Client: The target is a Nudix hydrolase domain-containing protein from Hyphomicrobiales.

Target sequence: MSMPRLASSAIVERAGRYLLVRRGNPPAADLFAFPGGRAEPGETPEETALRELFEETGIVGRNPRLFETVELLPEAGVTGSHFLLSVFQVEAEGTDEAEARSDALEAGWFLPEEVLGLPIPESVRDCILRLSSKTTIGGEA

Starting binder: QSYRRFTREDRREVYEELMDEIRRKLAELDRLRRSGGGSEEEIEEIEDEILDLFIYLFAFAPADGSAGFRVRRRSAQ

Predicted structure:
Amino acid sequence: MSMPRLASSAIVERAGRYLLVRRGNPPAADLFAFPGGRAEPGETPEETALRELFEETGIVGRNPRLFETVELLPEAGVTGSHFLLSVFQVEAEGTDEAEARSDALEAGWFLPEEVLGLPIPESVRDCILRLSSKTTIGGEA
Amino acid sequence: QSYRRFTREDRREVYEELMDEIRRKLAELDRLRRSGGGSEEEIEEIEDEILDLFIYLFAFAPADGSAGFRVRRRSAQ
Repeated sequence: MSMPRLASSAIVERAGRYLLVRRGNPPAADLFAFPGGRAEPGETPEETALRELFEETGIVGRNPRLFETVELLPEAGVTGSHFLLSVFQVEAEGTDEAEARSDALEAGWFLPEEVLGLPIPESVRDCILRLSSKTTIGGEA
Repeated sequence: QSYRRFTREDRREVYEELMDEIRRKLAELDRLRRSGGGSEEEIEEIEDEILDLFIYLFAFAPADGSAGFRVRRRSAQ
């Protein structure tokens, strides 16, 4: 069995807000999603997540923690390609004013309630709701 | 400023288009591998294209982990 082809995405939360990007290319034009992209040769999934985060948003990330994987499996009994997306929770490095590097309209920091009103994919919405719910329920007494 | 809201139907249409394109590229890979005609570079290029589509597929895939065509999701927890 050959090694899977790799991509990574980064979920970044800071001060209660989640970092989302909007890409201009069809078919995903005008949709917000987490930063991410293909692995470069020799990169670990963690390195891919951090590099793509920086390339797409200018945010320097740290301490990636695996949140979820998504696989496209080869057909049973057939030699074929295997694809693996690794989705990480990533900490933003820097001050509260890191958003001052705000790029074009393709990136932004959104509160969970703002995300619920955005045109975002269901899987992204589910991820944010799960993470926000954990924080709320897990609050300390 | 042509900002438009996506409906559930719009999301489904994008998902179906992505899946159709992925299927076509996978069939192309199968053909190249079986015929022995594809160079390593040709195969990698098509795989890169699939991987780009797969990243978008994650964005539109059902959130509850019910995966269609050969897709499997696993939470790290």

Consultant: Every structure and binding outcome here is a computed prediction, not a measurement.

Client: The first round is Phe6Asn+Glu47Val. Binder Phe6 touches target Leu31 and Pro119; binder Glu47 salt-bridges target Arg5 and hydrogen-bonds Ser81. Is the variant predicted to bind worse?

Consultant: No, about equally, so the starting binder remains the template. Val47 loses both polar links, but binder Glu44 pairs with target Arg5 and Asn6 hydrogen-bonds target Ile120's backbone, perhaps compensating.

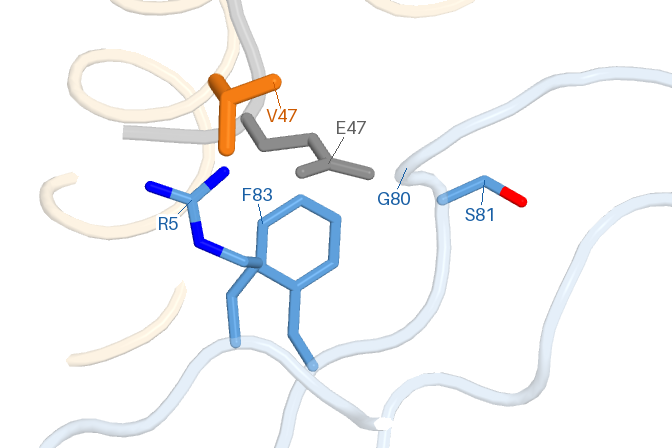
Glu47Val near target Arg5, Ser81 and Phe83, with the old side chain gray, the new orange and target residues blue. Throughout, dashed lines are the polar contacts of just the one model drawn; only those that persist from model to model count as bonds in the text.

Client: Binder Phe58 rests on target Val70, and Ala76 on target Leu66 and Phe67. Good or bad for predicted binding: Phe58Met+Ala76Arg?

Consultant: Neither, so the template stays. Met58 reaches target Phe34, Val87 and Val124 without evident benefit, while Arg76 keeps alanine's contacts.

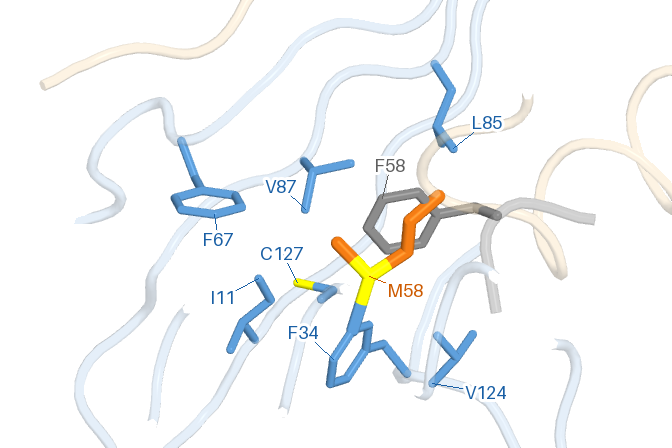
Phe58Met near target Phe34, Val87 and Val124, with the old binder overlaid on the new pose.

Client: Binder Asp52 salt-bridges target Arg38, Phe60 touches target Ala28 and Leu31, and Ser75 grazes target Glu68. Where does Asp52Thr+Phe60Trp+Ser75Tyr land against the template?

Consultant: Below it, in the prediction. Trp60 reaches target Pro121 and Tyr75 leans on target Glu68, but binder positions 52 and 48 each lose a salt bridge, which may outweigh that packing.

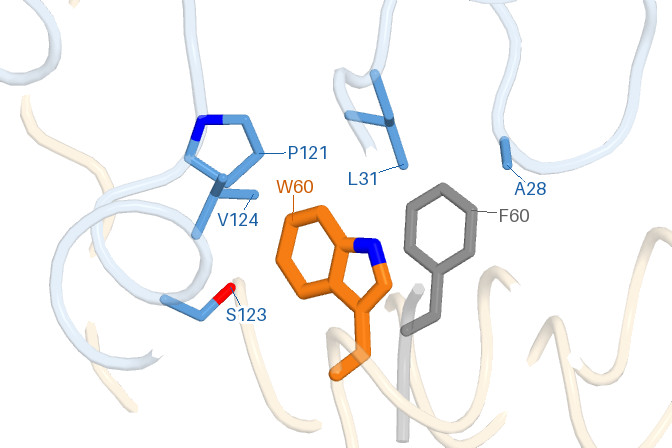
Phe60Trp beside target Ala28, Leu31 and Pro121.

Client: Binder Arg5 has no steady contact; Phe54, in the second helix, lies against target Val70, Glu71, Leu72, Phe83 and Leu85. Tell me plainly whether Arg5Ala+Phe54Leu helps or harms.

Consultant: It helps predicted binding and becomes the template. Leu54 touches only target Leu72 and Leu85, while binder Val14 gains target Leu31. The smaller side chain may let the helices settle, though neither mutation is tested alone.

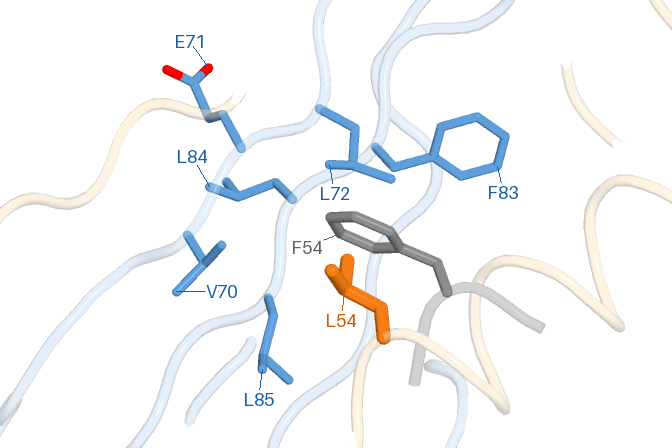
Phe54Leu among target Val70, Leu72 and Leu85.

Client: Binder Arg4 has no steady partner, Leu26 grazes target Phe83, and Phe69 touches target Leu72. Does Arg4Gly+Leu26Glu+Phe69Tyr help or hurt?

Consultant: It is predicted to hurt, although Tyr69 adds target Leu73 and Phe83. Glu26 may put a charge too near hydrophobic surface, or Gly4 may loosen its loop.

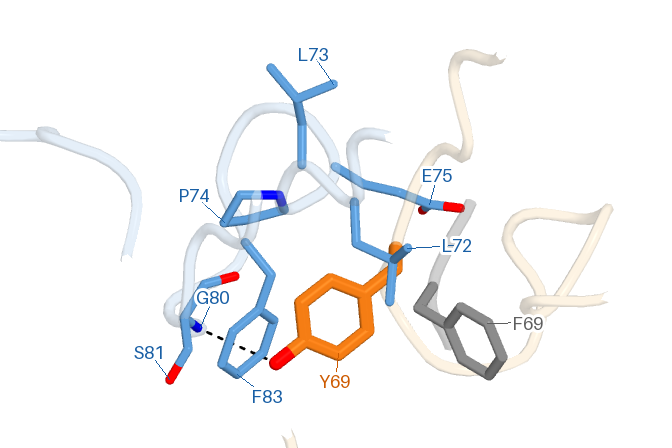
Phe69Tyr beside target Leu72, Leu73 and Phe83.

Client: Binder Glu47 bonds to target Arg5 and Ser81, and Ala76 pairs backbones with target Phe67. Is predicted binding lower or higher after Glu47Ile+Ala76Val?

Consultant: Much lower. Val76 keeps its pairing, Ile47 loses both polar links, and the first helix sheds contacts. Valine at 47 loses the same links without a net penalty, so they cannot fully explain this.

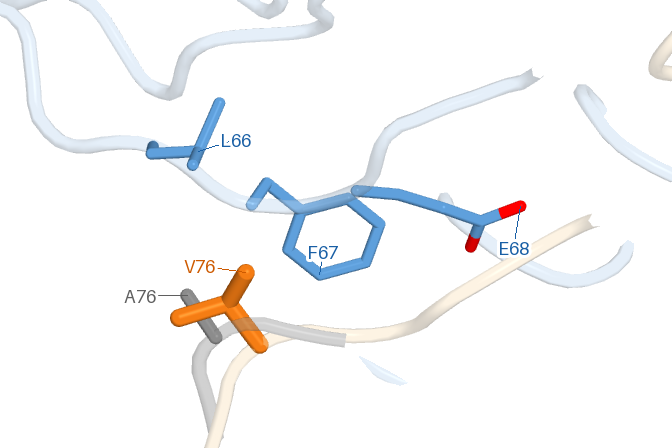
Ala76Val beside target Leu66, Phe67 and Glu68.

Client: Binder Tyr56 hydrogen-bonds target Arg23 and touches Ala28, Leu31, Ala33 and Pro121; binder Tyr3 and Ala59 make little contact. Is Tyr3Arg+Tyr56Ile+Ala59Gln expected to bind worse?

Consultant: Yes, worse. Ile56 only brushes target Ala28, Gln59 brushes target Phe34, and Arg3 finds no partner. Contacts lost without replacement are a plausible cause.

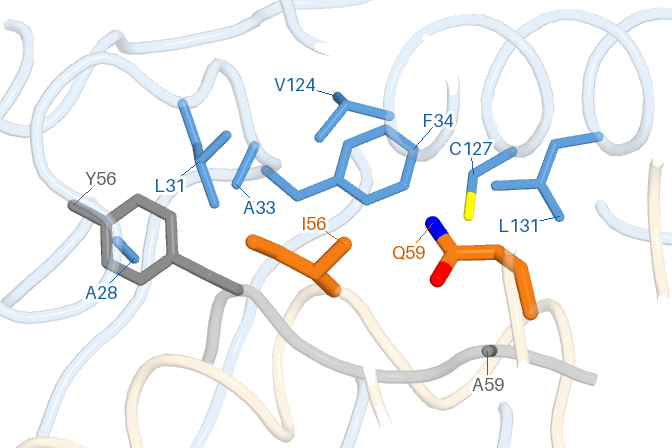
Tyr56Ile+Ala59Gln near target Ala28, Leu31 and Phe34.

Client: Binder Leu29 skims target Ser81 and Phe83, and Phe69 meets target Leu72. Is Leu29Ser+Phe69Val good or bad for binding?

Consultant: Neither, as modelled, and the template stands. Ser29 has no steady contact and Val69 still meets target Leu72, suggesting that this contact needs no ring.

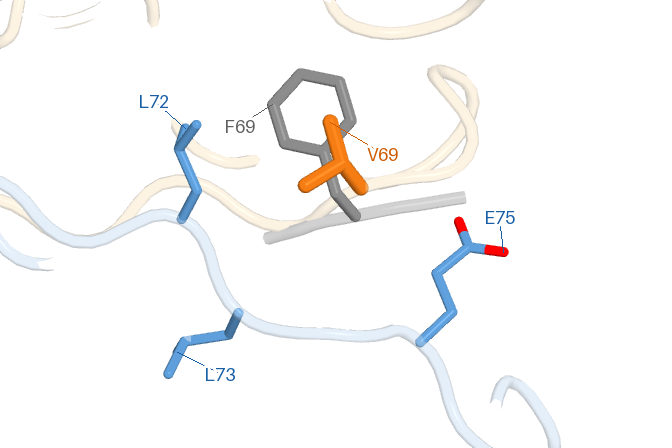
Phe69Val beside target Leu72, Leu73 and Glu75.

Client: Binder Ile22 grazes target Leu72, while Leu51 nestles among target Arg5, Leu6, Arg38 and Phe83. Where does Ile22Gln+Leu51Ile land?

Consultant: Far below the template in predicted binding. Gln22 touches target Leu72, Ile51 shifts toward target Ala7 and Gly37, and binder Arg33 and Asp48 each lose a polar link. Branching near the backbone may fit badly at 51, or polar glutamine may suit its leucine neighbour poorly.

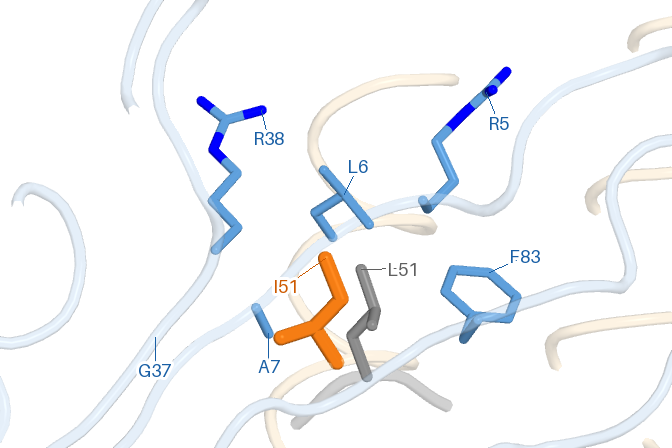
Leu51Ile among target Arg5, Ala7, Arg38 and Phe83.

Client: Binder Phe6 touches target Leu118 and Pro119, Leu29 skims target Phe83, and Glu47 bonds to target Arg5 and Ser81. Plainly, does Phe6Asn+Leu29Val+Glu47Tyr help or harm?

Consultant: It greatly harms predicted binding. Asn6 and Val29 hold nothing steadily, and Tyr47 trades glutamate's links for a hydrogen bond to target Thr79's backbone. Losing the loop's hydrophobic anchor without compensation may contribute.

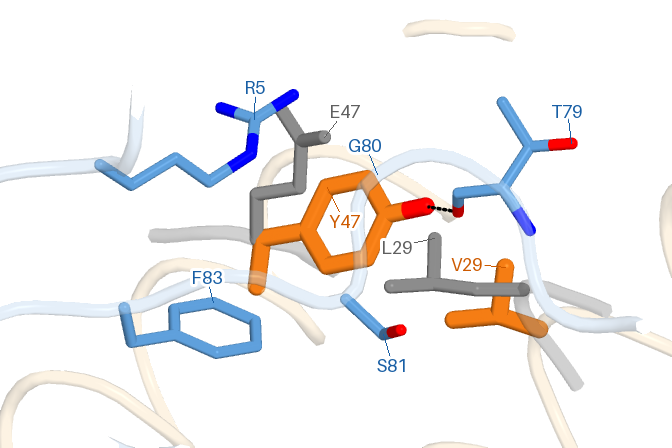
Glu47Tyr+Leu29Val near target Arg5, Thr79 and Phe83.

Client: Binder Asp48 salt-bridges target Arg5 and Arg38; Arg70, in the binder's strand, lies on target Leu73 and pairs with its backbone. Does Asp48Glu+Arg70Gly help or hurt?

Consultant: It hurts badly, by prediction. Glu48 bridges only target Arg5, and Gly70 keeps the backbone bond but loses the packing. Flexible glycine may also destabilize the strand.

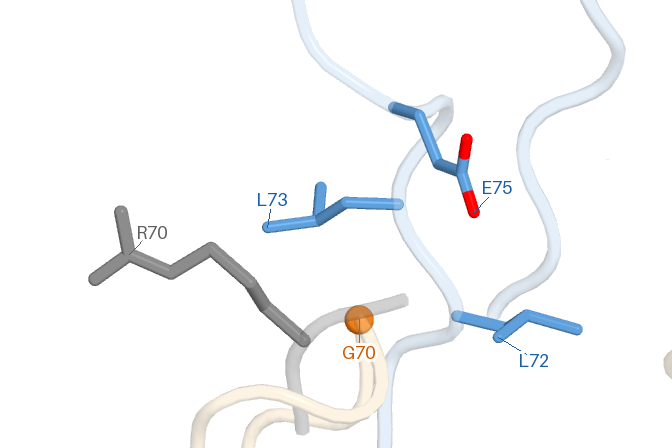
Arg70Gly beside target Leu72, Leu73 and Glu75.

Client: Binder Arg73 salt-bridges target Glu68, while terminal Gln77 has no steady partner. Is computed binding lower or higher after Arg73Met+Gln77Ile?

Consultant: Lower. Met73 moves to target Val70, and Ile77 just brushes target Phe67. That packing probably cannot replace the charge pair.

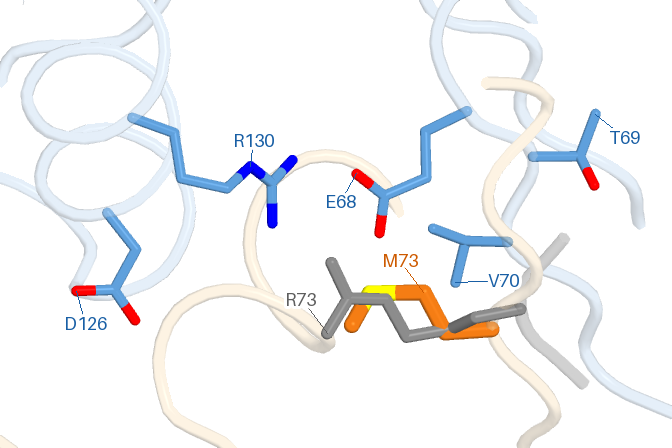
Arg73Met near target Glu68, Val70 and Arg130.

Client: Binder Leu51 sits against target Arg38 and Phe83, Leu54 against target Leu72 and Leu85, and Gln77 is free. Is Leu51Ile+Leu54Tyr+Gln77Tyr predicted to bind worse?

Consultant: Yes, far worse. The binder cannot be placed reliably, so there are no contacts to interpret. Crowding along the second helix is only a guess.

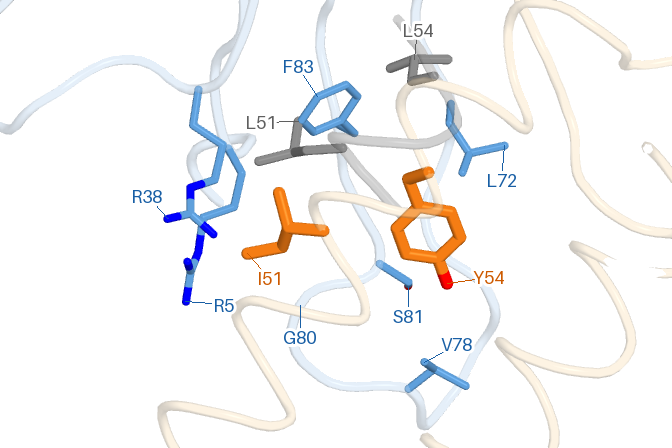
Leu51Ile+Leu54Tyr with target Arg38, Leu72 and Phe83.

Client: Binder Phe58, in a loop, now touches target Val70, Leu85 and Ser123, and Phe69 touches target Leu72. Good or bad: Phe58Val+Phe69Tyr?

Consultant: Good for predicted binding, and it becomes the template. Val58 settles among target Phe34, Val87 and Val124, Tyr69 keeps target Leu72, and binder Arg11 gains hydrogen bonds. Compact valine may suit this hydrophobic pocket better than methionine, though neither is tested alone.

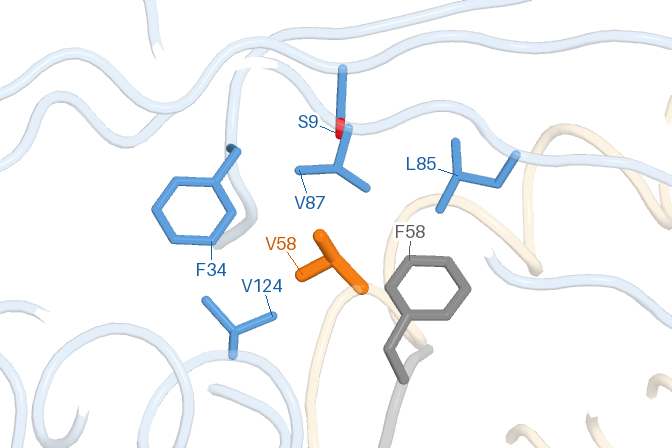
Phe58Val near target Phe34, Val87 and Val124, with the old binder overlaid on the new pose.

Client: Binder Arg33 hydrogen-bonds target Ser81, and Arg73 pairs with target Glu68. Where does Arg33Tyr+Arg73Lys land relative to this template?

Consultant: Below it, as modelled. The binder shifts, with Tyr33 on target Thr79 and Lys73 on target Val70. Both polar links vanish, so positive charge alone may not suffice at 73.

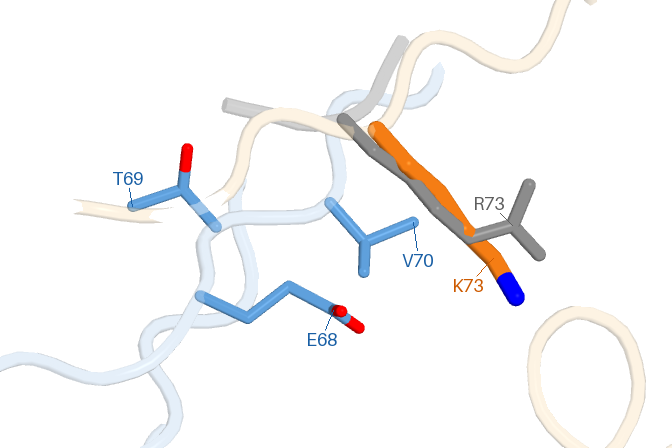
Arg73Lys beside target Glu68, Thr69 and Val70.

Client: Binder Arg11 salt-bridges target Glu122 but lies near positive Arg125. Binder Asp48 bridges target Arg5 and Arg38, and Tyr56 hydrogen-bonds target Arg23. Tell me whether Arg11Gln+Asp48Asn+Tyr56Ile helps or harms.

Consultant: It helps predicted binding and is kept. Gln11 hydrogen-bonds target Arg125 and the backbones of Val115, Leu116 and Leu118. Asn48 touches target Arg38 without salt bridges, and Ile56 rests on target Pro27 and Ala28. Replacing repulsion with hydrogen bonds may outweigh the losses, but the three mutations are not separated.

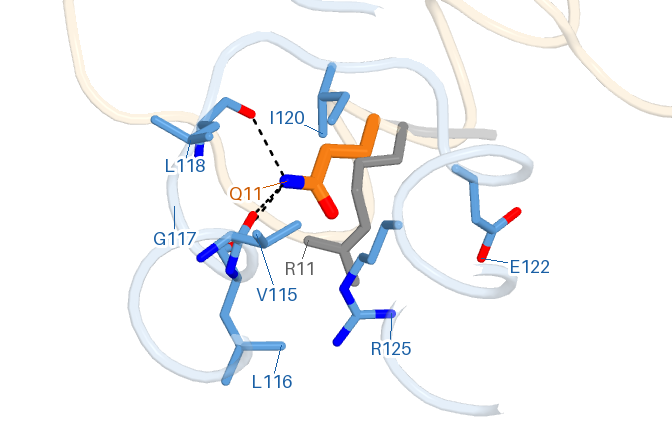
Arg11Gln among target Val115, Leu116, Glu122 and Arg125.

Client: Which design is best overall?

Consultant: That one, predicted to bind far better than the start, with a confidently modelled interface. It carries Arg5Ala+Arg11Gln+Asp48Asn+Phe54Leu+Tyr56Ile+Phe58Val+Phe69Tyr.

Final binder: QSYRAFTREDQREVYEELMDEIRRKLAELDRLRRSGGGSEEEIEEIENEILDLLIILVAFAPADGSAGYRVRRRSAQ

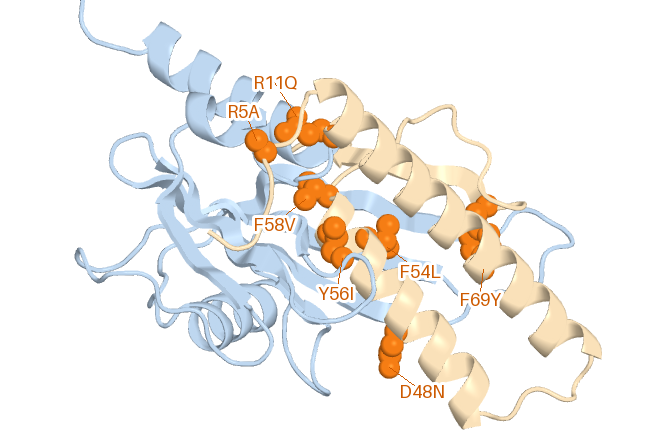
The final complex, target pale blue and binder pale orange, with side chains that differ from the start as orange spheres.

Client: What does this target want from a binder?

Consultant: The predictions favor modestly sized hydrophobic side chains at the centre: binder Leu51 against target Arg38 and Phe83, Leu54 on target Leu72, and Val58 in the pocket by target Phe34. Alongside, binder residues 70 to 76 pair backbones with the target strand from Phe67 to Leu73.

Around that core, they favor binder Phe6 on target Leu118 and Pro119, a neutral hydrogen bonder at 11 near target Arg125, Arg33 and Glu47 bonding to target Ser81, and salt bridges from binder Glu47, Asp52 and Arg73 to target Arg5, Arg38 and Glu68, respectively.

Because the mutations come in groups, the warnings are tentative, but the predictions disfavor binders with isoleucine at 51, isoleucine or tyrosine at 47, tyrosine at 54, glycine at 70, or methionine or lysine at 73.